Side-chain edits in a nanobody against a DUF493 protein

The target is a DUF493 domain-containing protein from Campylobacterales.

Target sequence: MIDLSKETLALNYPCTWIYKLVCHHEKDIKEIVVDVLKTREHSVKESKTSSKGKYKSYSLELLVHNEDDRKELYKLLSDHEHIKMII

Starting nanobody, numbered sequentially rather than by an antibody scheme: QVQLQESGGGLVQAGGSLRLSCAASGTSLRMASGGWYRQAPGKEREFVATIFSTGGTAYADSVKGRFTISRDNAKNTVYLQMNSLKPEDTAVYYCAVLIWDDDDDGRQYYYWGQGTQVTVSS

In silico complex, binder last:
Amino acid sequence: MIDLSKETLALNYPCTWIYKLVCHHEKDIKEIVVDVLKTREHSVKESKTSSKGKYKSYSLELLVHNEDDRKELYKLLSDHEHIKMII
Amino acid sequence: QVQLQESGGGLVQAGGSLRLSCAASGTSLRMASGGWYRQAPGKEREFVATIFSTGGTAYADSVKGRFTISRDNAKNTVYLQMNSLKPEDTAVYYCAVLIWDDDDDGRQYYYWGQGTQVTVSS
């Protein structure tokens, strides 16, 4: 039985993945992302639907190696003091 | 229905070149990310290269300087130019595409091609 839910039922690692990040507009997203990712190659850009208010949203894309890697990155991003939430 | 069709594989002598193509149908690649992965017999599938939706690229260390990923949005196609091929590059090469909607519902979709064989003879 194949589940066609919102998330991919099973990712075929390695693969690229996108995190949707929300940060206070005063914070430099590039500094935040480098603080978490260090030298990992990535692409980050402000979302087209990002609001003009206190918070902006960004799409961060990078290669994830396995499910543990994807989950650990989620935790590191979620725990970062300048990342308000991950959508 | 999104479909990916790889082409351009084949047999080539060491030191030679091949260009792989991944033509997409059922979606536009304009706002998508594309990538190439490979799997040799008895080995795990490994990352080769990706081109992000922003145009930036990333490569596996084993192929840096020899392979170039690119795309042609008018042809809805992602390419992998493979130069200075080595026997170690022998594998089935898979195209993958990551599509997401920037409207914040958080959905992202991953599609894979069927693979194309690349064989590099010494």

All structures and binding outcomes here are computed predictions, not measurements.

The first variant carries the binder edits p.Phe52Val and p.Asp103His, and its predicted interface is far worse than that of its parent, the starting design. Phe52 in CDR2 rests against target His42, Ser43, Glu61 and Leu62, whereas Asp103 in CDR3 only grazes target Thr49. The variant cannot be placed reliably. Valine may be too short to cover the ring's patch, although the histidine could also contribute.

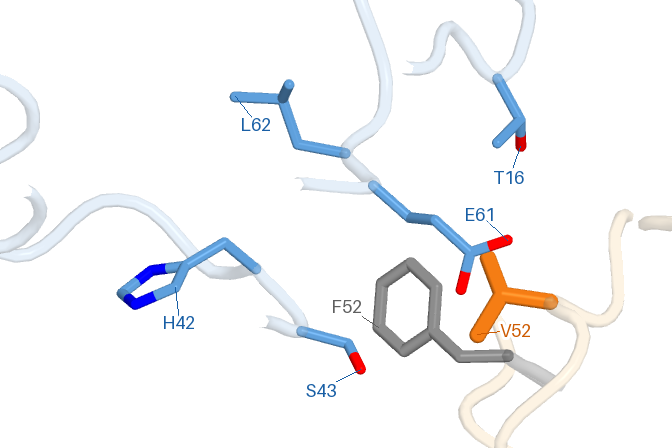
The p.Phe52Val site, with the old side chain gray, the new one orange, and target Thr16, His42, Ser43, Glu61 and Leu62 blue. Dashes in these pictures mark polar contacts in a single prediction; the text goes by what most predictions agree on, which may be fewer bonds.

All told, the variant with p.Phe52Leu and p.Ala58Ile is predicted to bind far more weakly than the parent. Leucine replaces the same ring, and isoleucine adds bulk where the binder's small Ala58 meets target Glu41. No dependable binding arrangement emerges, so the two edits cannot be told apart.

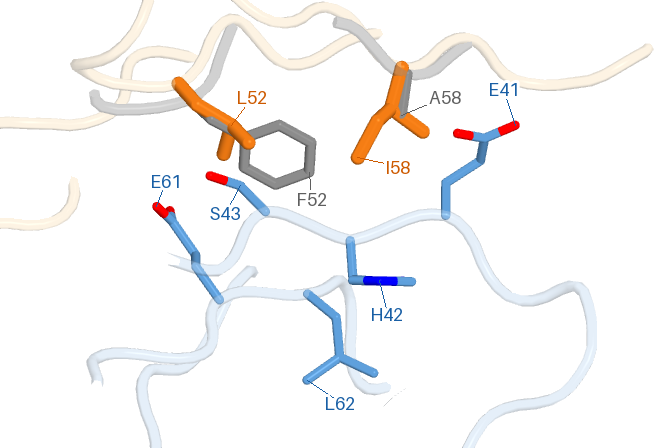
Edits p.Phe52Leu and p.Ala58Ile laid onto the parent's pose, with target Glu41, His42, Ser43, Glu61 and Leu62.

With p.Thr50Tyr and p.Phe52Ile, the binder is expected to engage the target far less strongly. Its Thr50 lies against target Thr16, where a tyrosine ring may not fit, and isoleucine branches closer to the backbone than Phe52 does. The variant's position on the target is uncertain.

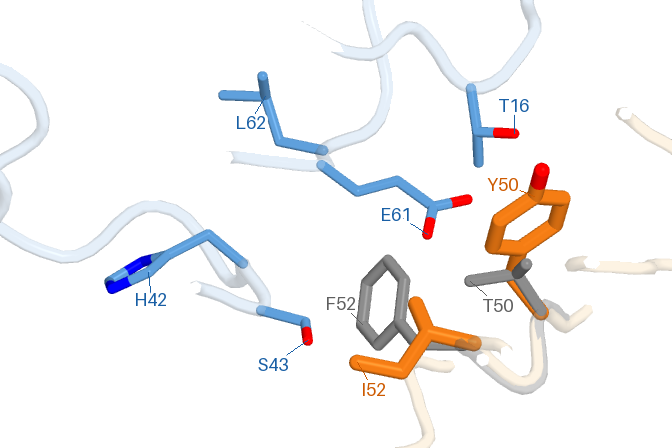
Edits p.Thr50Tyr and p.Phe52Ile laid onto the parent's pose, with target Thr16, His42, Ser43, Glu61 and Leu62.

The pair p.Met31Glu and p.Leu98Val is classed as affinity-enhancing in the prediction. In CDR1, Met31 only brushes target Lys45 and Lys48, while Glu31 forms a salt bridge with Lys45. In CDR3, Leu98 covers target Thr16, Trp17 and Ile18, but valine reaches only Ile18. Binder Ser53 and Trp100 gain hydrogen bonds to target Lys45 and Ser59, respectively. The charge pairing plausibly outweighs the lost packing, though neither edit is tested alone. This variant becomes the parent.

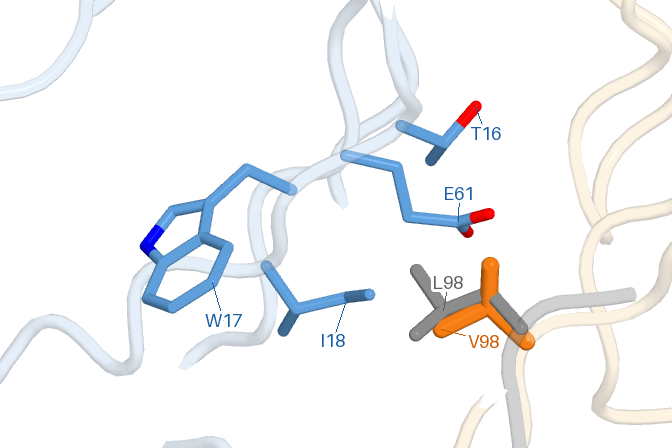
The p.Leu98Val site, with target Thr16, Trp17, Ile18 and Glu61.

Once p.Ser33Tyr and p.Asp104Ser are introduced, the nanobody becomes a far weaker binder in the model. Its Ser33 sits against target Thr16, which the larger tyrosine hardly reaches, and binder position 104 is peripheral before and after. The pose shifts, and the recently gained hydrogen bonds from Ser53 and Trp100 disappear. The ring may be too bulky to let the surfaces meet as before.

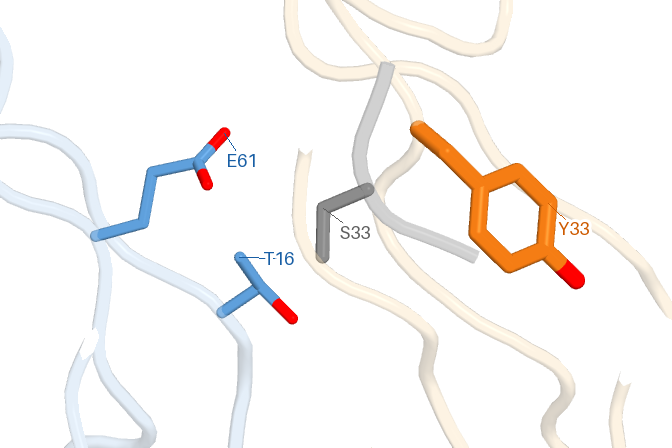
The p.Ser33Tyr site, with target Thr16 and Glu61.

The model indicates that p.Thr54Val with p.Tyr109Ile greatly weakens the interface. Binder Thr54 hydrogen-bonds to target Ser43 and touches Lys45, while Tyr109 has no persistent partner on the target. Valine keeps threonine's shape but lacks its hydroxyl, which may explain why no reliable complex is found. Tyr109 could also matter by supporting CDR3.

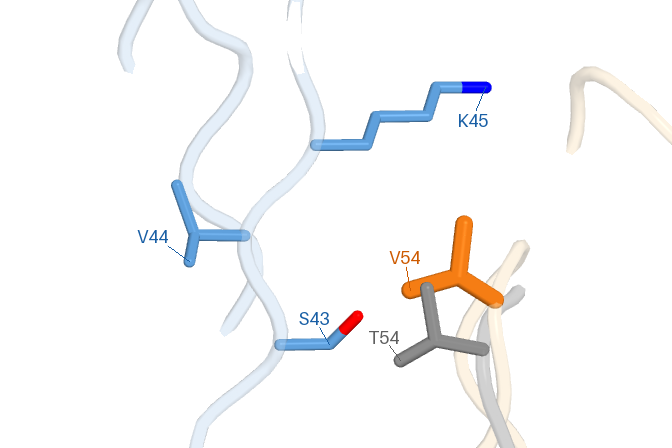
The p.Thr54Val site, with target Ser43, Val44 and Lys45.

For p.Phe52Ile with p.Gly106Asp, the interface is likely far worse than the parent's. Binder Phe52 here spans target Thr16, His42, Ser43, Glu61 and Leu62, and Gly106 just skims target Lys20. The variant has no well-defined placement. A β-branched residue at 52 is again suspect, but losing glycine's flexibility could also distort CDR3.

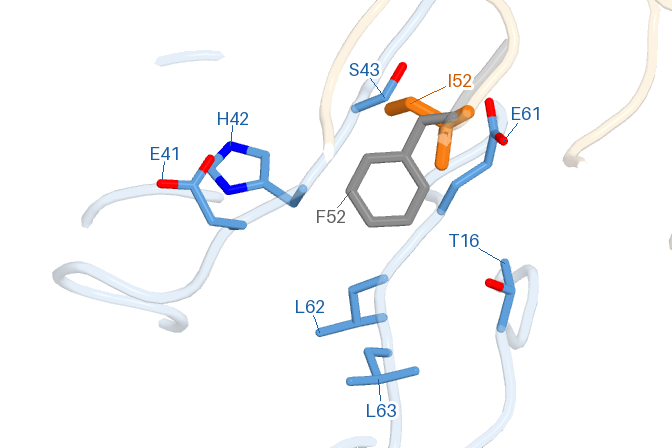
Edit p.Phe52Ile laid onto the parent's pose, with target Thr16, Glu41, His42, Ser43, Glu61, Leu62 and Leu63.

Overall, the variant with p.Trp100Tyr and p.Tyr110Leu has much weaker predicted binding. Binder Trp100 lies against target Ile18 and Glu61 and hydrogen-bonds to Ser59; tyrosine touches Ile18 and Lys20 instead. Binder Tyr110 contacts target Leu11 and hydrogen-bonds to the Thr16 backbone, a bond that a leucine side chain cannot make. Leu110 meets target Ile2 and Leu4, while binder Val98 and Asp102 lose contacts. CDR3 appears to trade its hold on the strands for a poorer one near the target's N-terminus.

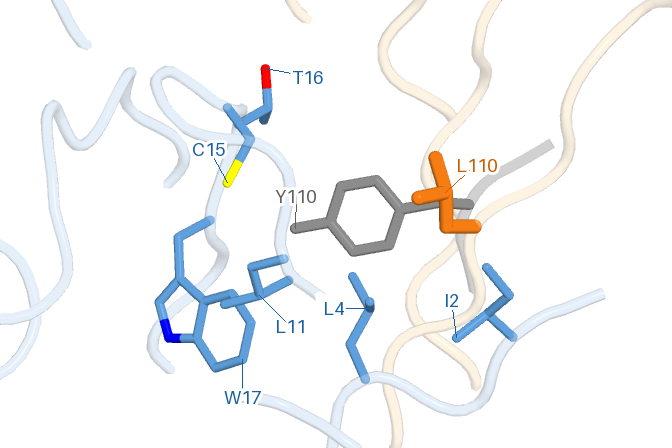
The p.Tyr110Leu site, with target Ile2, Leu4, Leu11, Cys15, Thr16 and Trp17.

The variant with p.Phe52Leu and p.Val98Leu is predicted to engage the target more strongly than the parent. Leu52 keeps target His42 and Glu61 and adds Glu41, giving up Thr16, Ser43 and Leu62. The restored Leu98 again covers target Thr16, Trp17 and Ile18, and binder Thr50 gains target Leu63. This fuller packing may account for the gain. Position 52 evidently need not be aromatic, so the earlier loss with leucine may reflect p.Ala58Ile or the absence of Glu31. This variant becomes the parent.

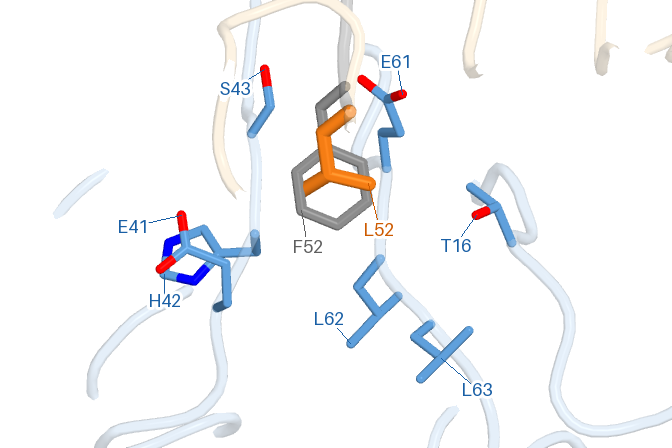
The p.Phe52Leu site, with target Thr16, Glu41, His42, Ser43, Glu61, Leu62 and Leu63.

The prediction classes p.Ser53Thr with p.Asp102Glu as affinity-reducing. Binder Ser53 hydrogen-bonds to target Lys45 and Glu61, and threonine retains only Glu61. Glu102 preserves the aspartate's contacts with target Ser47 and Lys48 and adds backbone hydrogen bonds to Lys20 and Thr49. Binder Glu31 switches from target Lys45 to Lys48, and Ser33 leaves target Thr16. The new contacts, including a salt bridge from binder Arg107 to target Asp3, apparently do not compensate.

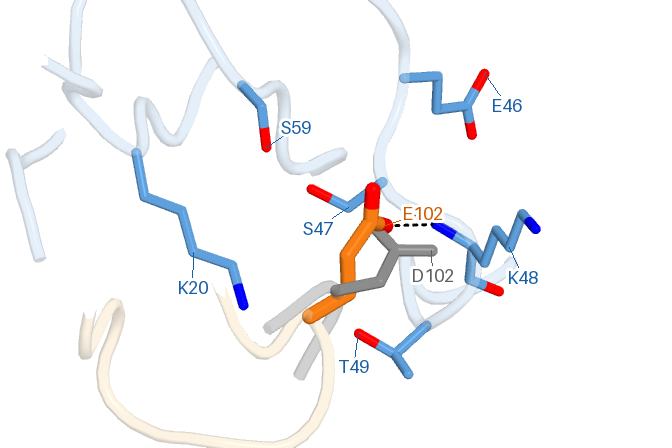
The p.Asp102Glu site, with target Lys20, Glu46, Ser47, Lys48, Thr49 and Ser59.

Introducing p.Ser33Val and p.Ser53Thr makes the nanobody a much weaker binder by prediction. Val33 still touches target Thr16 but cannot make the serine's hydrogen bond to it. Thr53 keeps both target Lys45 and Glu61 this time, yet the pose shifts and binder Thr50, Leu52 and Trp100 each lose packing. The added methyl groups may unsettle a close fit.

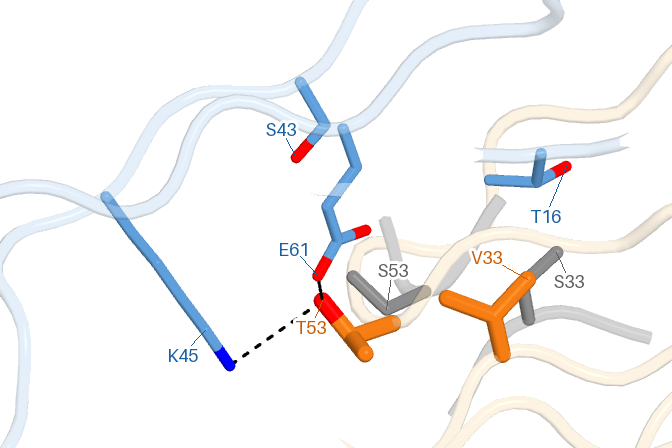
Edits p.Ser33Val and p.Ser53Thr, with target Thr16, Ser43, Lys45 and Glu61.

According to the model, p.Ser53Thr with p.Gly56Thr severely weakens the interface. Thr53 holds target Glu61 but not Lys45, and binder position 56 makes only glancing contact near target Glu41 with either residue. The Glu31 salt bridge and the Ser33 hydrogen bond are lost. Every variant with Thr53 fares worse than this parent, suggesting a preference for serine, although each carries a second edit.

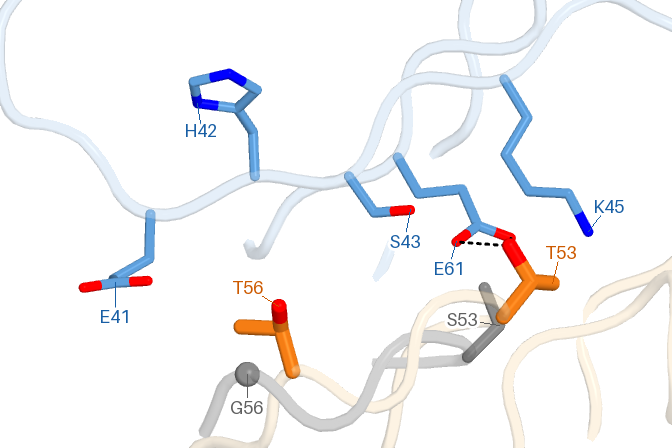
Edits p.Ser53Thr and p.Gly56Thr, with target Glu41, His42, Ser43, Lys45 and Glu61.

The interface computed for p.Gly34Asn with p.Asp102Glu is far poorer than the parent's. Binder position 34 makes no lasting target contact either way. Glu102 leaves target Ser47 and Lys48 for Thr49 and a salt bridge with Lys20. The pose shifts, and binder Glu31 and Ser53 both release target Lys45. The new salt bridge seems insufficient to offset this, and the asparagine may act indirectly through the binder's own structure.

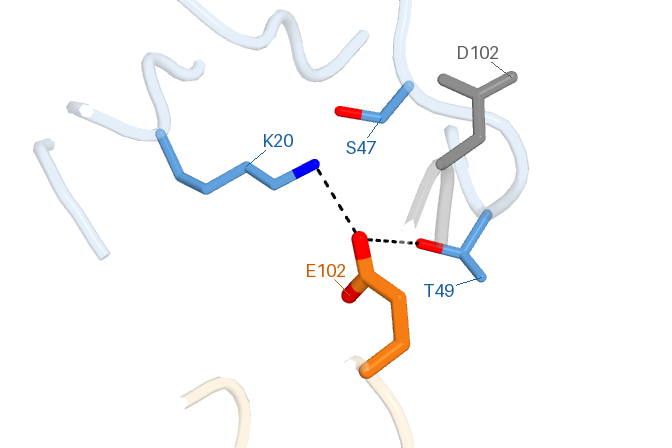
Edit p.Asp102Glu, with the parent laid onto the new pose beside target Lys20, Ser47 and Thr49.

Taken together, p.Asp103Ser and p.Tyr109Ile give far weaker predicted binding, with no trustworthy placement. Binder Asp103 hydrogen-bonds to target Lys20 through its backbone, which serine could also do, and Tyr109 scarcely meets target Met1 and Ile2. These contacts do not explain the loss. Ile109 has now twice accompanied an unresolved complex, hinting at a role for the tyrosine in shaping CDR3.

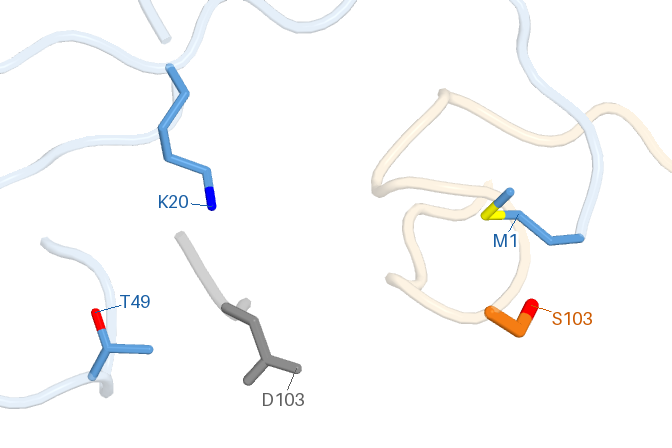
Edit p.Asp103Ser laid onto the parent's pose, with target Met1, Lys20 and Thr49.

Carrying p.Ser53Asn and p.Trp100Val, the binder is modelled as engaging the target far less strongly. Asparagine lengthens the small residue that links target Lys45 and Glu61, and valine removes the broad ring lying against target Ile18 and Glu61. Either edit could explain why the variant settles into no clear arrangement.

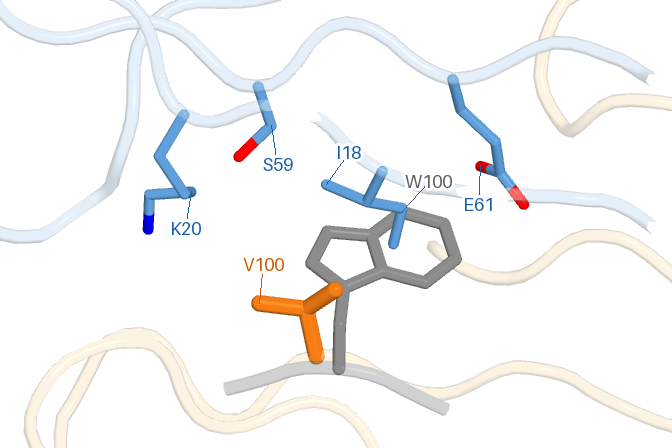
The p.Trp100Val site, with target Ile18, Lys20, Ser59 and Glu61.

The combination of p.Leu98Pro and p.Asp102Ser is classed as sharply reducing predicted affinity. Proline replaces the leucine covering target Thr16, Trp17 and Ile18, and may distort the base of CDR3 by restricting its backbone. Serine shortens and neutralizes the residue beside target Ser47 and Lys48. The resulting complex is too uncertain to interpret.

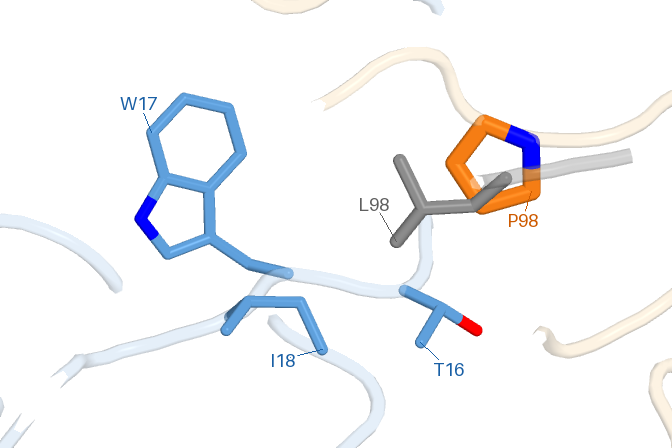
Edit p.Leu98Pro laid onto the parent's pose, with target Thr16, Trp17 and Ile18.

With p.Ser33Thr and p.Leu52Ile in place, the nanobody is expected to be a far weaker binder. Threonine keeps the hydroxyl that Ser33 offers target Thr16, and isoleucine matches the size of the leucine against target Glu41, His42 and Glu61. Yet no convincing pose is found. Both edits introduce β-branching, so shape may matter here more than chemical class.

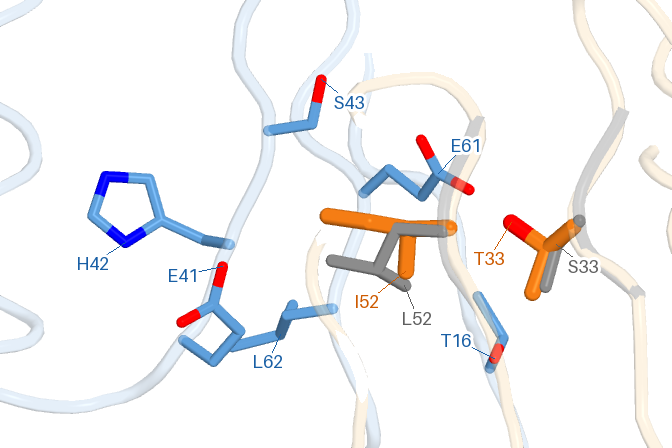
Edits p.Ser33Thr and p.Leu52Ile laid onto the parent's pose, with target Thr16, Glu41, His42, Ser43, Glu61 and Leu62.

In the model, p.Ser33Arg with p.Asp103Pro greatly weakens the interface, leaving the binder's placement unresolved. Arginine is probably too long for the space Ser33 occupies against target Thr16. Proline constrains the CDR3 backbone just where Asp103 uses it to hydrogen-bond with target Lys20.

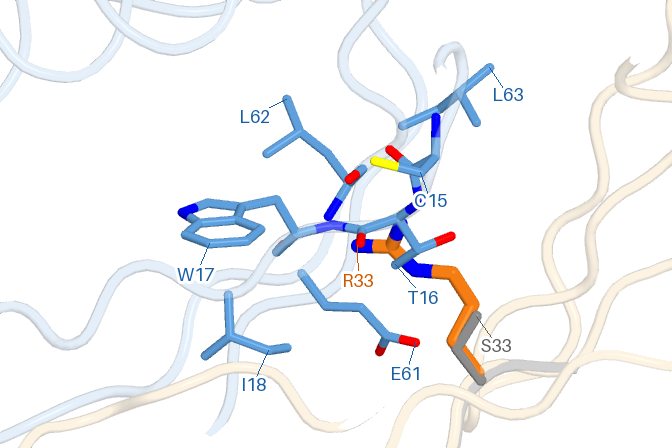
Edit p.Ser33Arg laid onto the parent's pose, with target Cys15, Thr16, Trp17, Ile18, Glu61, Leu62 and Leu63.

For p.Gly56Ala with p.Arg107Asp, the modelled interface is far worse than the parent's. Binder Gly56 grazes target Glu41, but Ala56 lies against target Trp17 because the nanobody adopts a different pose. Position 107 has no steady partner in either design. The contacts do not explain the move, although altered CDR2 geometry or the reversed charge in CDR3 could contribute.

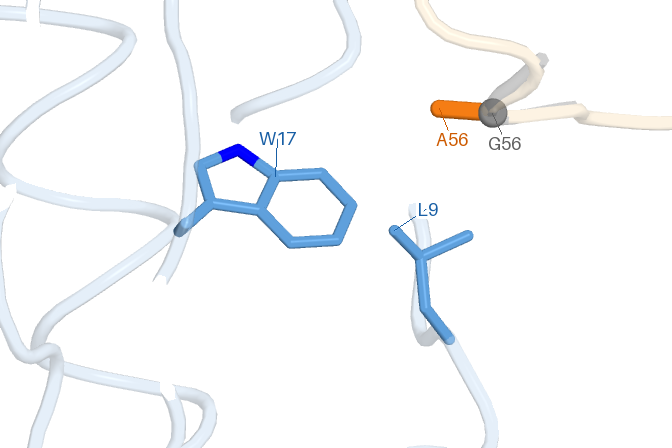
Edit p.Gly56Ala, with the parent laid onto the new pose beside target Leu9 and Trp17.

The best design overall carries p.Met31Glu and p.Phe52Leu, with position 98 back at its original leucine. Its predicted binding is far better than that of the starting design, and confidence in its interface is moderate.

Final sequence: QVQLQESGGGLVQAGGSLRLSCAASGTSLREASGGWYRQAPGKEREFVATILSTGGTAYADSVKGRFTISRDNAKNTVYLQMNSLKPEDTAVYYCAVLIWDDDDDGRQYYYWGQGTQVTVSS

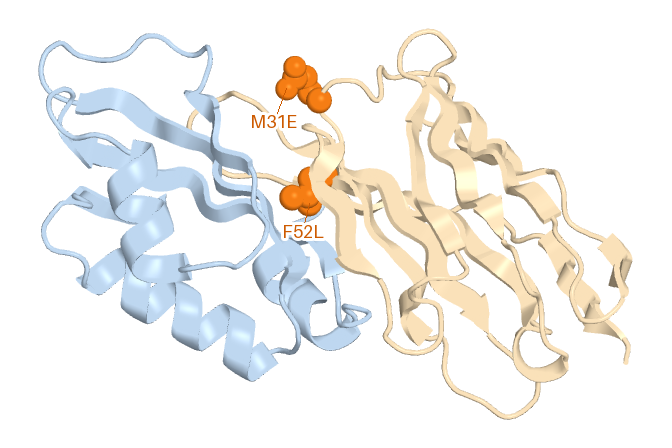
The final complex, with the target pale blue, the binder pale orange and the side chains that differ from the start as orange spheres.

The predictions favor a binder that grips neighboring strands of this target, with the caveat that every edit was tested in a pair. Around target Lys45, Glu61 and Ser43, they favor an acidic residue at binder position 31 and the hydroxyls of Ser53 and Thr54. Leucine at 52 suits the patch formed by target Glu41, His42 and Glu61, and small polar residues at 33 and 50 suit target Thr16.

Along target Thr16 to Ile18, the favored CDR3 supplies hydrophobic bulk from Leu98 and Trp100, with Gln108 and Tyr110 hydrogen-bonding to the target's backbone. Its Asp101 to Asp103 stretch meets target Lys20, Ser47 and Lys48. Framework Tyr37, Phe47 and Trp112, which were never edited, complete the interface around target Asn12, Pro14 and Leu63.

The predictions disfavor anything larger than serine at binder positions 33 and 53, valine or isoleucine at 52, smaller residues at 100 and proline at the CDR3 positions tried. They also counsel care with the binder's glycines and Tyr109, since variants altering them fare poorly even though these residues make little contact with the target.